The target was a DUF4878 domain-containing protein from Flavobacterium.

Target sequence: MKKNYILILVFFILTLNSCSNSPQIKAESAVKDYLQENLNNPDSYCPISFSKVKTFSSGTNTSYSITHVYSLLNSDKDRVKMTVSFLLNTDFTLQEVELITINGDYGLM

Starting antibody Fv, numbered sequentially along each chain: VH: QVQLQESGPGLVEPSGTLSLTCAVSGGSTSSDVYFTWVRQTPGTGLEWIGEINKDGRTYYNPSLKSRVTISVDKSKNQFSLKLSSVIAADTAAYYCARDVEDTGATVYWGQGTLVTVSS VL: DIQMTQSPSSLSASVGDRVSITCRASQNIIFNLNWYQQKPGKAPKLLINAASNLQSGVPSRVSGSGSGTDFTLTISSLQSEDFATYYCQQDIVPPYTFGQGTKVEIK

Co-folded model of the target and the binder:
Amino acid sequence: MKKNYILILVFFILTLNSCSNSPQIKAESAVKDYLQENLNNPDSYCPISFSKVKTFSSGTNTSYSITHVYSLLNSDKDRVKMTVSFLLNTDFTLQEVELITINGDYGLM
Amino acid sequence: QVQLQESGPGLVEPSGTLSLTCAVSGGSTSSDVYFTWVRQTPGTGLEWIGEINKDGRTYYNPSLKSRVTISVDKSKNQFSLKLSSVIAADTAAYYCARDVEDTGATVYWGQGTLVTVSS
Amino acid sequence: DIQMTQSPSSLSASVGDRVSITCRASQNIIFNLNWYQQKPGKAPKLLINAASNLQSGVPSRVSGSGSGTDFTLTISSLQSEDFATYYCQQDIVPPYTFGQGTKVEIK
């Protein structure tokens, strides 16, 4: 038995929040959304900090670069600190993810 | 067009508080723009102290975090640095600086001001 | 913290020479590297951001290259106004650390 839900949602969103549309806020939100979708245990996710967003241009391509420090529980239930750099397209979709360090005592900041 | 100028006492007693203000003229109203403090000695080079945006979001150098406060006064278009419990090693030229919008590159710099911690 | 190591600490060159300064990061910083020029008694001047993006008003003889951990600033034909100290800086993660500087002396 197949349940088919056809939801046609047409939203006209009038927004007056110019601050919520900044590249910084959009990049931070995109990174948090990516982590919620891709971590094995997103409930253990604890954000620590974001770098300021930077723009990289190469020829006709433009990207946003942002680094995020966060913690999570590993499989041994130890809390580890992750430093990860994210490269985003101009529409804030993910382009690249690069692990920089894990845990401050052994390569973590 | 964008201009920054540091001001504050050039001499601070050991264990006292270093206090500087950066007056900003011209520039953007964007909250994504960060204002930065950097210091320099002839022997140790450049050291990033920390940064603040207009909404008060701060990042500090962990080596200074226990002693440093950066704040913003929107009504005066100024931001400030306080460094407590100063020692001789805190003697440096202090610069304030500002990012350009959208790229985050730190392009606008003040002239710098020398602060000496007296022995 | 990410340590930034410049080489050489100083160099001497003649007008017209090609000069290269290297900067090595202790960790992968991708392309998050800035180059500054500083003349005595002046604030640093940003030359290059994002490893290779030349700032407005910087002459085309100045270029940056590299990614990951190894970066190079090149001045293809040295001019007398290029006498200065040069600093690299990573901006991938706070604290945004600088290299120790490279002093370029013009003969």

All structures and effects below were computed predictions, and none was confirmed by experiment.

## Mutant 1

The replacements were VL Asn28 to Glu, Ile30 to Pro and Phe31 to Trp. Asn28 had hydrogen-bonded to target Glu98, which Ile30 grazed, and Phe31 had rested against target Phe56 and Leu87. Modeling suggested that the binder lost much of its affinity. No reliable pose emerged, though Glu28 may have repelled target Glu98.

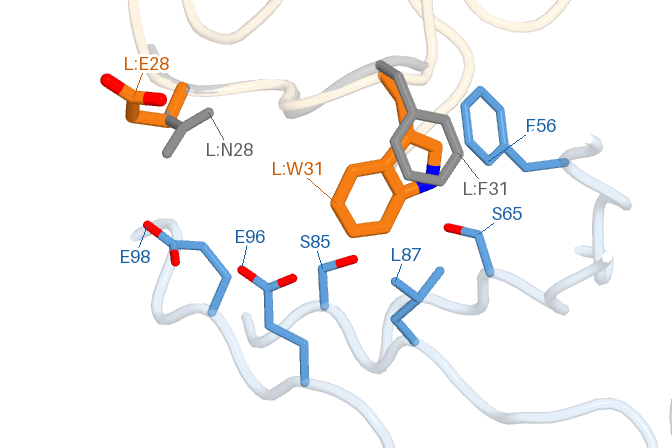
VL Phe31 to Trp and Asn28 to Glu on the earlier pose (old gray, new orange), with target Phe56, Leu87 and Glu98 (blue). Dashes in these pictures mark polar contacts in a single prediction; the text counts only contacts that most of the models share.

## Mutant 2

This mutant combined VH Thr103 to Ser, VH Thr106 to Gln and VL Asn32 to Tyr. The originals had, respectively, paired backbones with target Thr55, brushed Lys52 and hydrogen-bonded to Ser65. The replacements severely impaired predicted binding. The pose was uncertain, but tyrosine may have been too bulky beside target Ser65.

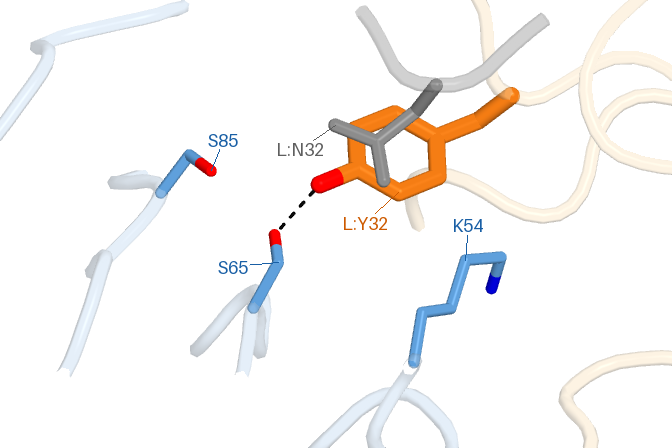
VL Asn32 to Tyr, with target Lys54, Ser65 and Ser85.

## Mutant 3

VH Thr106, marginal to target Lys52, went to His. VL Ile92, which lay against target Ser85 and Ile100 and bonded through its backbone to Thr67, went to Asn. Modeled binding was greatly weakened. New contacts were unresolved, although a polar amide would plausibly suit target Ile100 poorly.

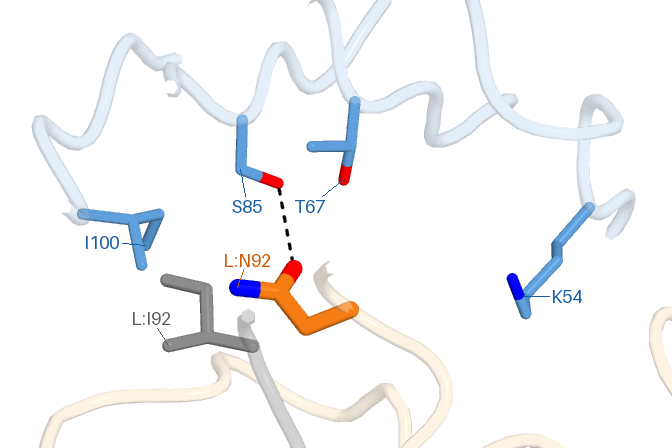
VL Ile92 to Asn, with target Thr67, Ser85 and Ile100.

## Mutant 4

VH Asp32 to Ser, VH Thr103 to Trp and VL Tyr96 to Lys altered residues that had, respectively, engaged target Ser22 and Gln24, bonded to Thr55, and skimmed Ser51 and Lys52. This mutant was predicted to be a far weaker binder than the baseline. It could not be placed reliably; a lysine near target Lys52 may have been repulsive.

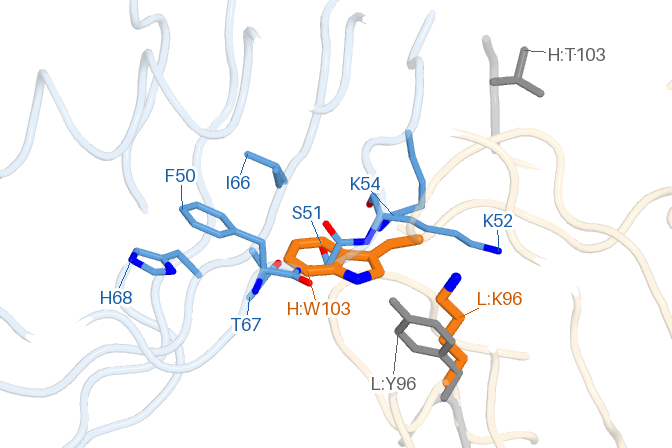
VH Thr103 to Trp and VL Tyr96 to Lys on the earlier pose, with target Ser51, Lys52 and Lys54.

## Mutant 5

VH Arg57 to His changed the salt-bridge partner of target Glu28, and VL Ile92 to Val shortened the side chain against target Ser85 and Ile100. The computed interaction suffered. With no dependable pose, lost charge pairing and looser packing remained conjectures.

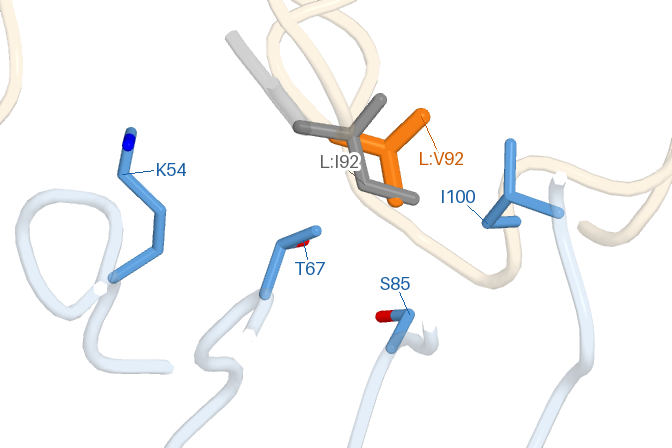
VL Ile92 to Val, with target Ser85 and Ile100.

## Mutant 6

VH Asp32, hydrogen-bonded to target Ser22, went to Pro, and VH Gly104, lightly touching target Lys52 and Val53, went to Arg. Modeling suggested a large loss of affinity. The geometry was unsettled, but arginine may have brought unwelcome bulk and charge to the target's lysines.

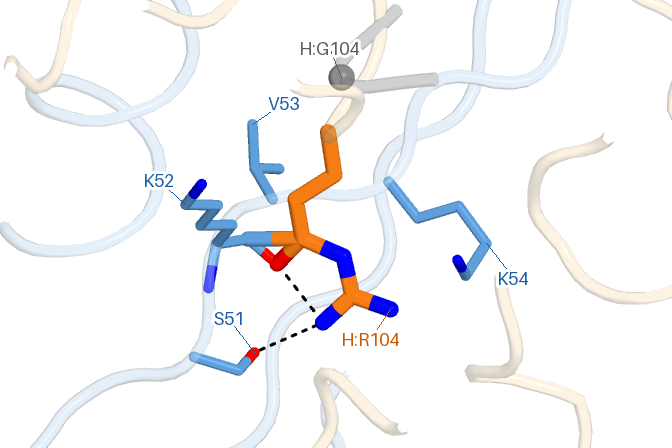
VH Gly104 to Arg, with target Lys52, Val53 and Lys54.

## Mutant 7

VH Asp102 to Ser, VL Ala50 to Tyr and VL Val93 to Ser replaced residues contacting target Thr55, Phe56 and Thr67, respectively. Together they sharply impaired predicted binding. No trustworthy structure resulted, leaving crowding at target Phe56 and lost packing at Thr67 as possibilities.

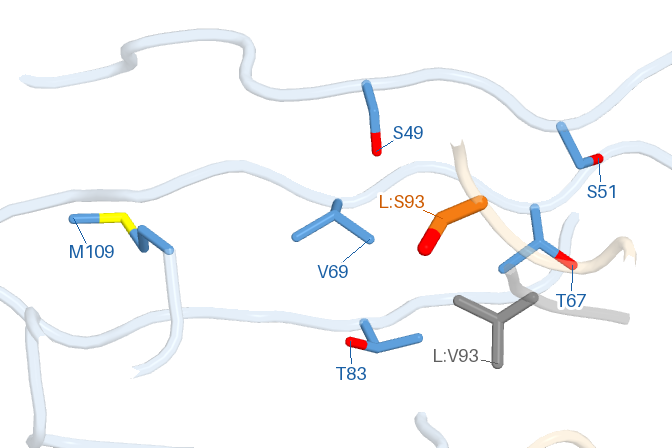
VL Val93 to Ser, with target Thr67, Val69 and Thr83.

## Mutant 8

VH Asp32, beside target Ser22 and Gln24, went to Gln, and VH Asp99, salt-bridged to target Lys52, went to Pro. With these in the baseline, modeled binding was weakened. Contacts could not be assigned, though proline's inability to form that salt bridge offered one explanation.

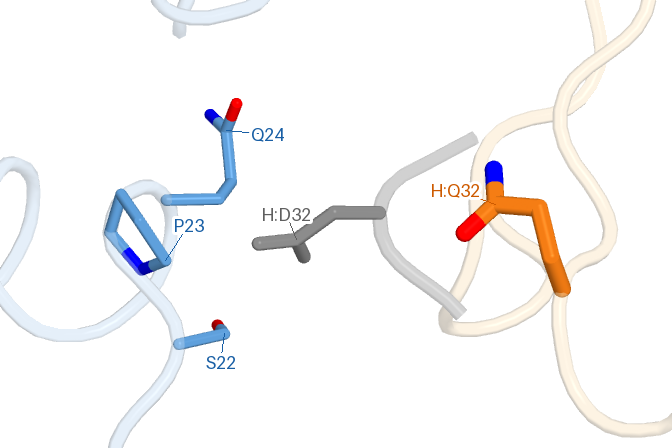
VH Asp32 to Gln on the earlier pose, with target Ser22, Pro23 and Gln24.

## Mutant 9

This mutant carried VH Tyr34 to Ile, VL Ile92 to Asn and VL Pro94 to Lys. Tyr34 had leaned on target Lys52 and Ile92 on target Ser85 and Ile100, while Pro94 had no regular partner. It was computed to be much the weaker binder. Its pose was unclear, but stripping nonpolar contact from both chains may have hurt.

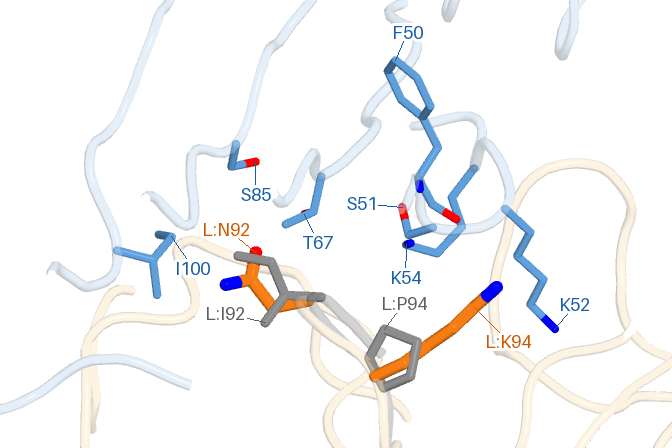
VL Ile92 to Asn and Pro94 to Lys on the earlier pose, with target Lys52, Thr67 and Ile100.

## Mutant 10

The replacements were VH Tyr34 to Trp, VH Ala105 to Ile and VL Asn53 to Arg. Tyr34 had packed against target Lys52, Ala105 had no lasting contact, and Asn53 had grazed target Thr55 through Ser57. The predicted interaction benefited greatly, and this mutant replaced the starting design as the baseline.

Trp34 stayed on target Lys52, while Ile105 found no steady partner. Arg53 lay across target Phe56 and Ser57 and hydrogen-bonded to the latter's backbone. VL Ile30 gained target Ile100, whereas VL Asn32 and Ile92 lost target Ser65 and Ser85, respectively. Arginine's longer reach probably helped, although it was not tested alone.

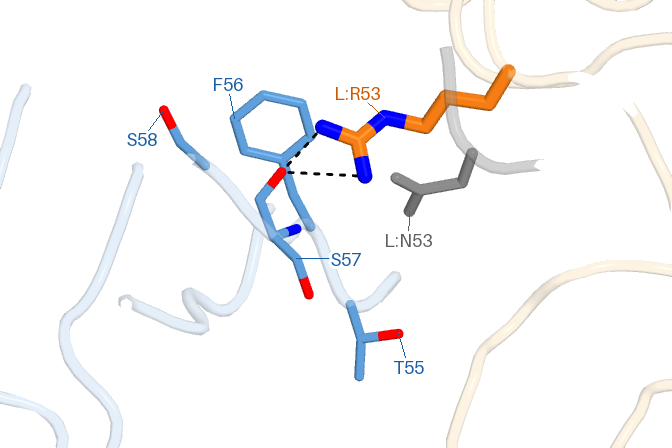
VL Asn53 to Arg, with target Phe56 and Ser57.

## Mutant 11

VH Glu101, without a stable contact, went to Asp, and VL Asn32, now hydrogen-bonded to target Lys54, went to Leu. Modeling suggested that the binder gained affinity, and both replacements entered the baseline. Asp101 remained unengaged, while Leu32 nestled against target Phe56 and Ser65. VL Ile92 regained target Ser85, and VL Ile30 left target Ile100. A compact nonpolar side chain seemed to suit the target's aromatic ring.

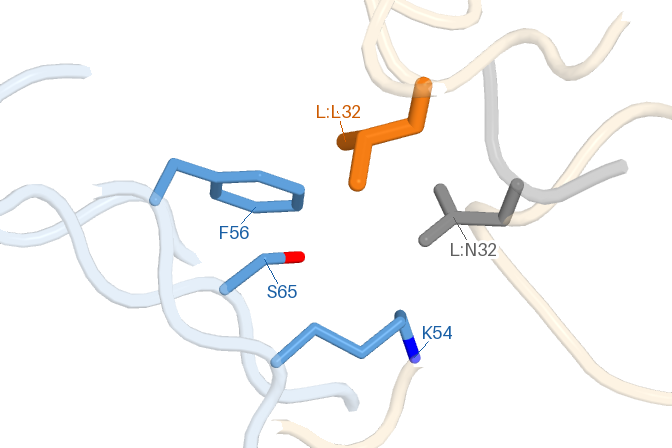
VL Asn32 to Leu, with target Lys54, Phe56 and Ser65.

## Mutant 12

VH Thr103, backbone-paired with target Thr55, went to Gln, and VL Tyr96, at the edge of target Ser51 and Lys54, went to Arg. The pair strongly impaired predicted binding. The pose shifted, Gln103 lost the pairing, and VH Gly104 and Ile105 lost contacts they had by then formed with target Lys52 and Lys54. Arg96 sat against target Lys52, suggesting charge repulsion.

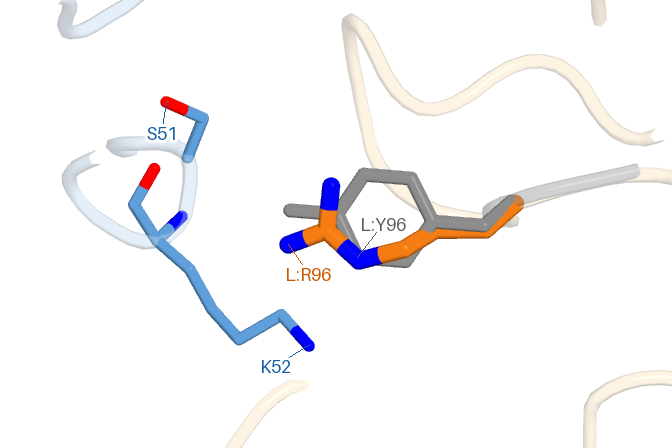
VL Tyr96 to Arg, with the old binder overlaid on the new pose beside target Ser51 and Lys52.

## Mutant 13

VH Arg57 to Met, VH Asp102 to Ile and VL Ile92 to Phe changed residues that had, respectively, held target Glu28 and Phe50, brushed Thr55, and engaged Thr67, Ser85 and Ile100. Computed binding was weakened. In a shifted pose, Met57 met target Gln24 and Ile25, Ile102 met target Pro23, and Phe92 met target Thr67, Thr83 and Ile100. This packing apparently could not repay the lost salt bridge and backbone hydrogen bonds.

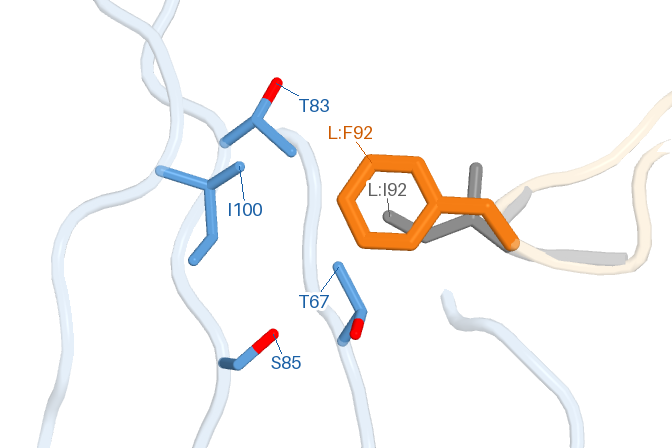
VL Ile92 to Phe, with the old binder overlaid on the new pose beside target Thr67, Thr83 and Ile100.

## Mutant 14

VH Gly104, whose backbone bonded to target Lys52, went to Ser, and VL Leu32, against target Phe56 and Ser65, went to Gln. The mutant was predicted to be the weaker binder by far. Gln32 kept both partners. Ser104 touched target Lys54 and bonded to the Thr55 backbone, while VH Ile105 and Thr103 lost their contacts there. Serine may have displaced its loop neighbors.

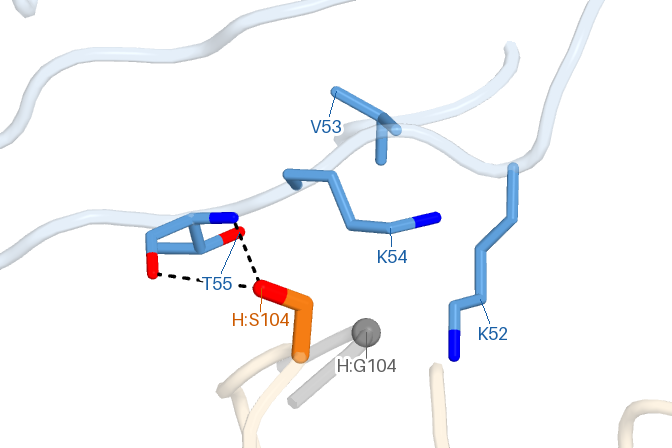
VH Gly104 to Ser, with target Lys52, Lys54 and Thr55.

## Mutant 15

VH Glu51 to Val, Tyr59 to Trp and Gly104 to Ser came together. Glu51 had salt-bridged target Lys52, to which Gly104 also bonded, and Tyr59 had bonded to the target Phe50 backbone. The modeled interaction suffered badly. Trp59 kept its bond and reached target Gln24, but Val51 made no steady contact, and Ser104 again took target Thr55 from VH Thr103. Both the lost charge and the disturbed loop were plausible causes.

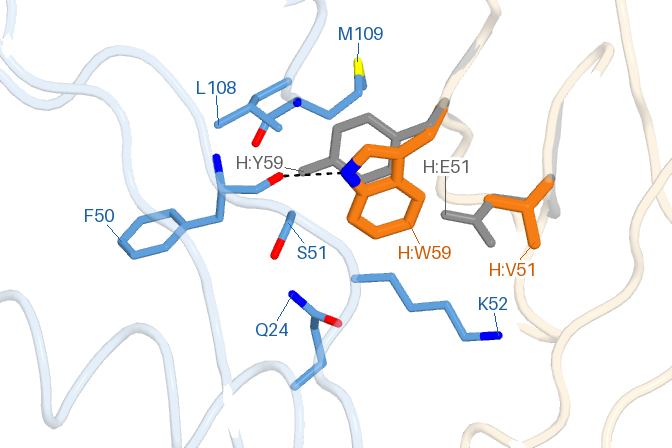
VH Tyr59 to Trp and Glu51 to Val, with the old binder overlaid on the new pose beside target Gln24, Phe50 and Lys52.

## Mutant 16

VH Lys54, which had no regular partner, went to Leu, alongside the reversions VH Ile105 to Ala and VL Arg53 to Asn. Ile105 had rested on target Lys54, and Arg53 had engaged target Phe56 and Ser57. Modeling suggested a steep loss of affinity. None of the new residues held the target, and backbone bonds from VH Thr103, VH Gly104 and VL Asp91 disappeared. The longer side chains may have braced that network.

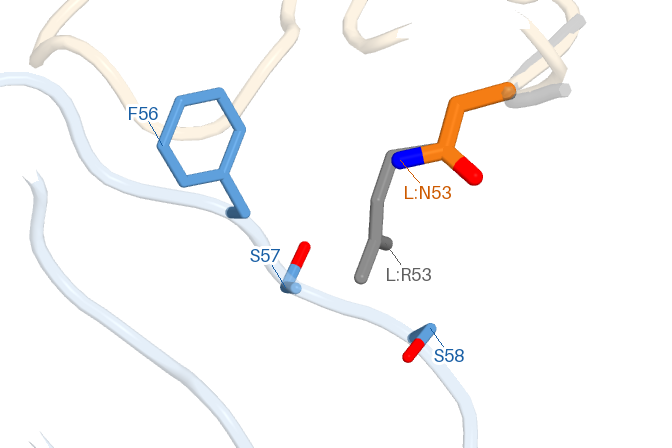
VL Arg53 to Asn, with target Phe56, Ser57 and Ser58.

## Mutant 17

The replacements were VH Tyr59 to Asp, VH Val100 to Tyr and VL Val93 to Ile. Tyr59 had bonded to the target Phe50 backbone, Val100 had no persistent contact, and Val93 had sat against target Thr67. They improved predicted binding and were carried forward.

Ile93 stayed on target Thr67, while neither new VH residue engaged the target steadily. VL Asp91 gained a salt bridge to target Lys54, VL Leu32 packed against that lysine, and VL Ile30 returned to target Ile100. The replaced residues' own contacts did not explain the gain, which may have been indirect.

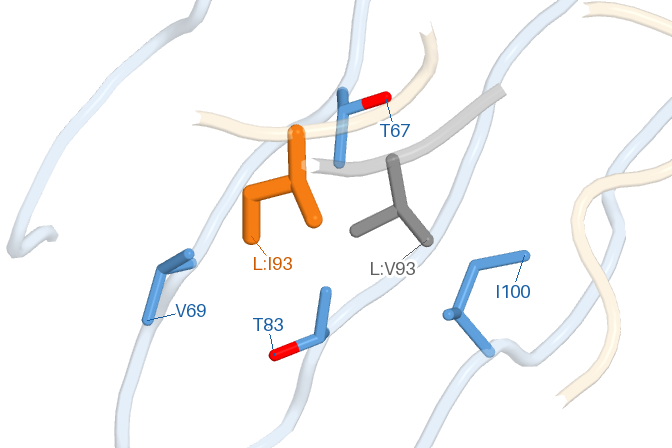
VL Val93 to Ile, with target Thr67, Val69 and Thr83.

## What the predictions favored

Mutant 17 was the best design, with far better predicted binding than the start. It carried VH Trp34, Asp59, Tyr100, Asp101 and Ile105, and VL Leu32, Arg53 and Ile93.

Final sequence: VH: QVQLQESGPGLVEPSGTLSLTCAVSGGSTSSDVWFTWVRQTPGTGLEWIGEINKDGRTDYNPSLKSRVTISVDKSKNQFSLKLSSVIAADTAAYYCARDYDDTGITVYWGQGTLVTVSS VL: DIQMTQSPSSLSASVGDRVSITCRASQNIIFLLNWYQQKPGKAPKLLINAASRLQSGVPSRVSGSGSGTDFTLTISSLQSEDFATYYCQQDIIPPYTFGQGTKVEIK

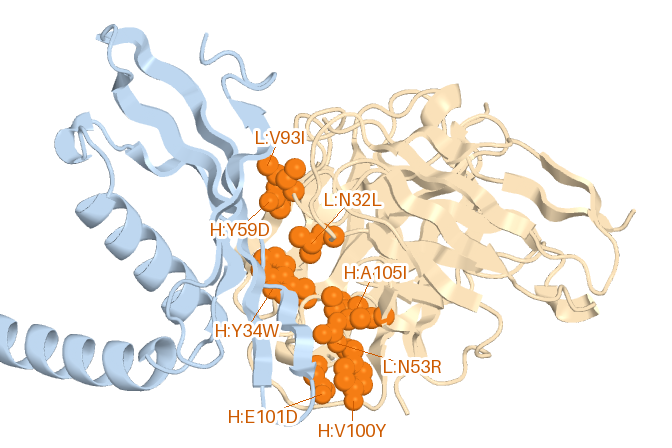
The final complex, with the target pale blue, the binder pale orange and side chains that differ from the start as orange spheres.

Because replacements always came in groups, preferences at single positions remained inferences. The predictions favored acidic and aromatic partners for the target's lysines: VH Glu51, Asp99 and Trp34 at target Lys52, and VL Asp91 and Tyr96 at target Lys54, supported by nonpolar VH Ile105. They also favored VH Thr103 and Gly104 for backbone bonding along that stretch, and positive VH Arg57 opposite target Glu28.

Around target Phe56, the preferred residues were nonpolar VL Phe31 and Leu32, small VL Ala50 and long VL Arg53. Branched nonpolar side chains at VL positions 30, 92 and 93 suited the patch around target Thr67 and Ile100, with isoleucine preferred at 92. The predictions disfavored mutants that added positive charge beside the target's lysines, removed salt bridges, gave VH Gly104 a side chain, or put polar residues at VL positions 92 and 93.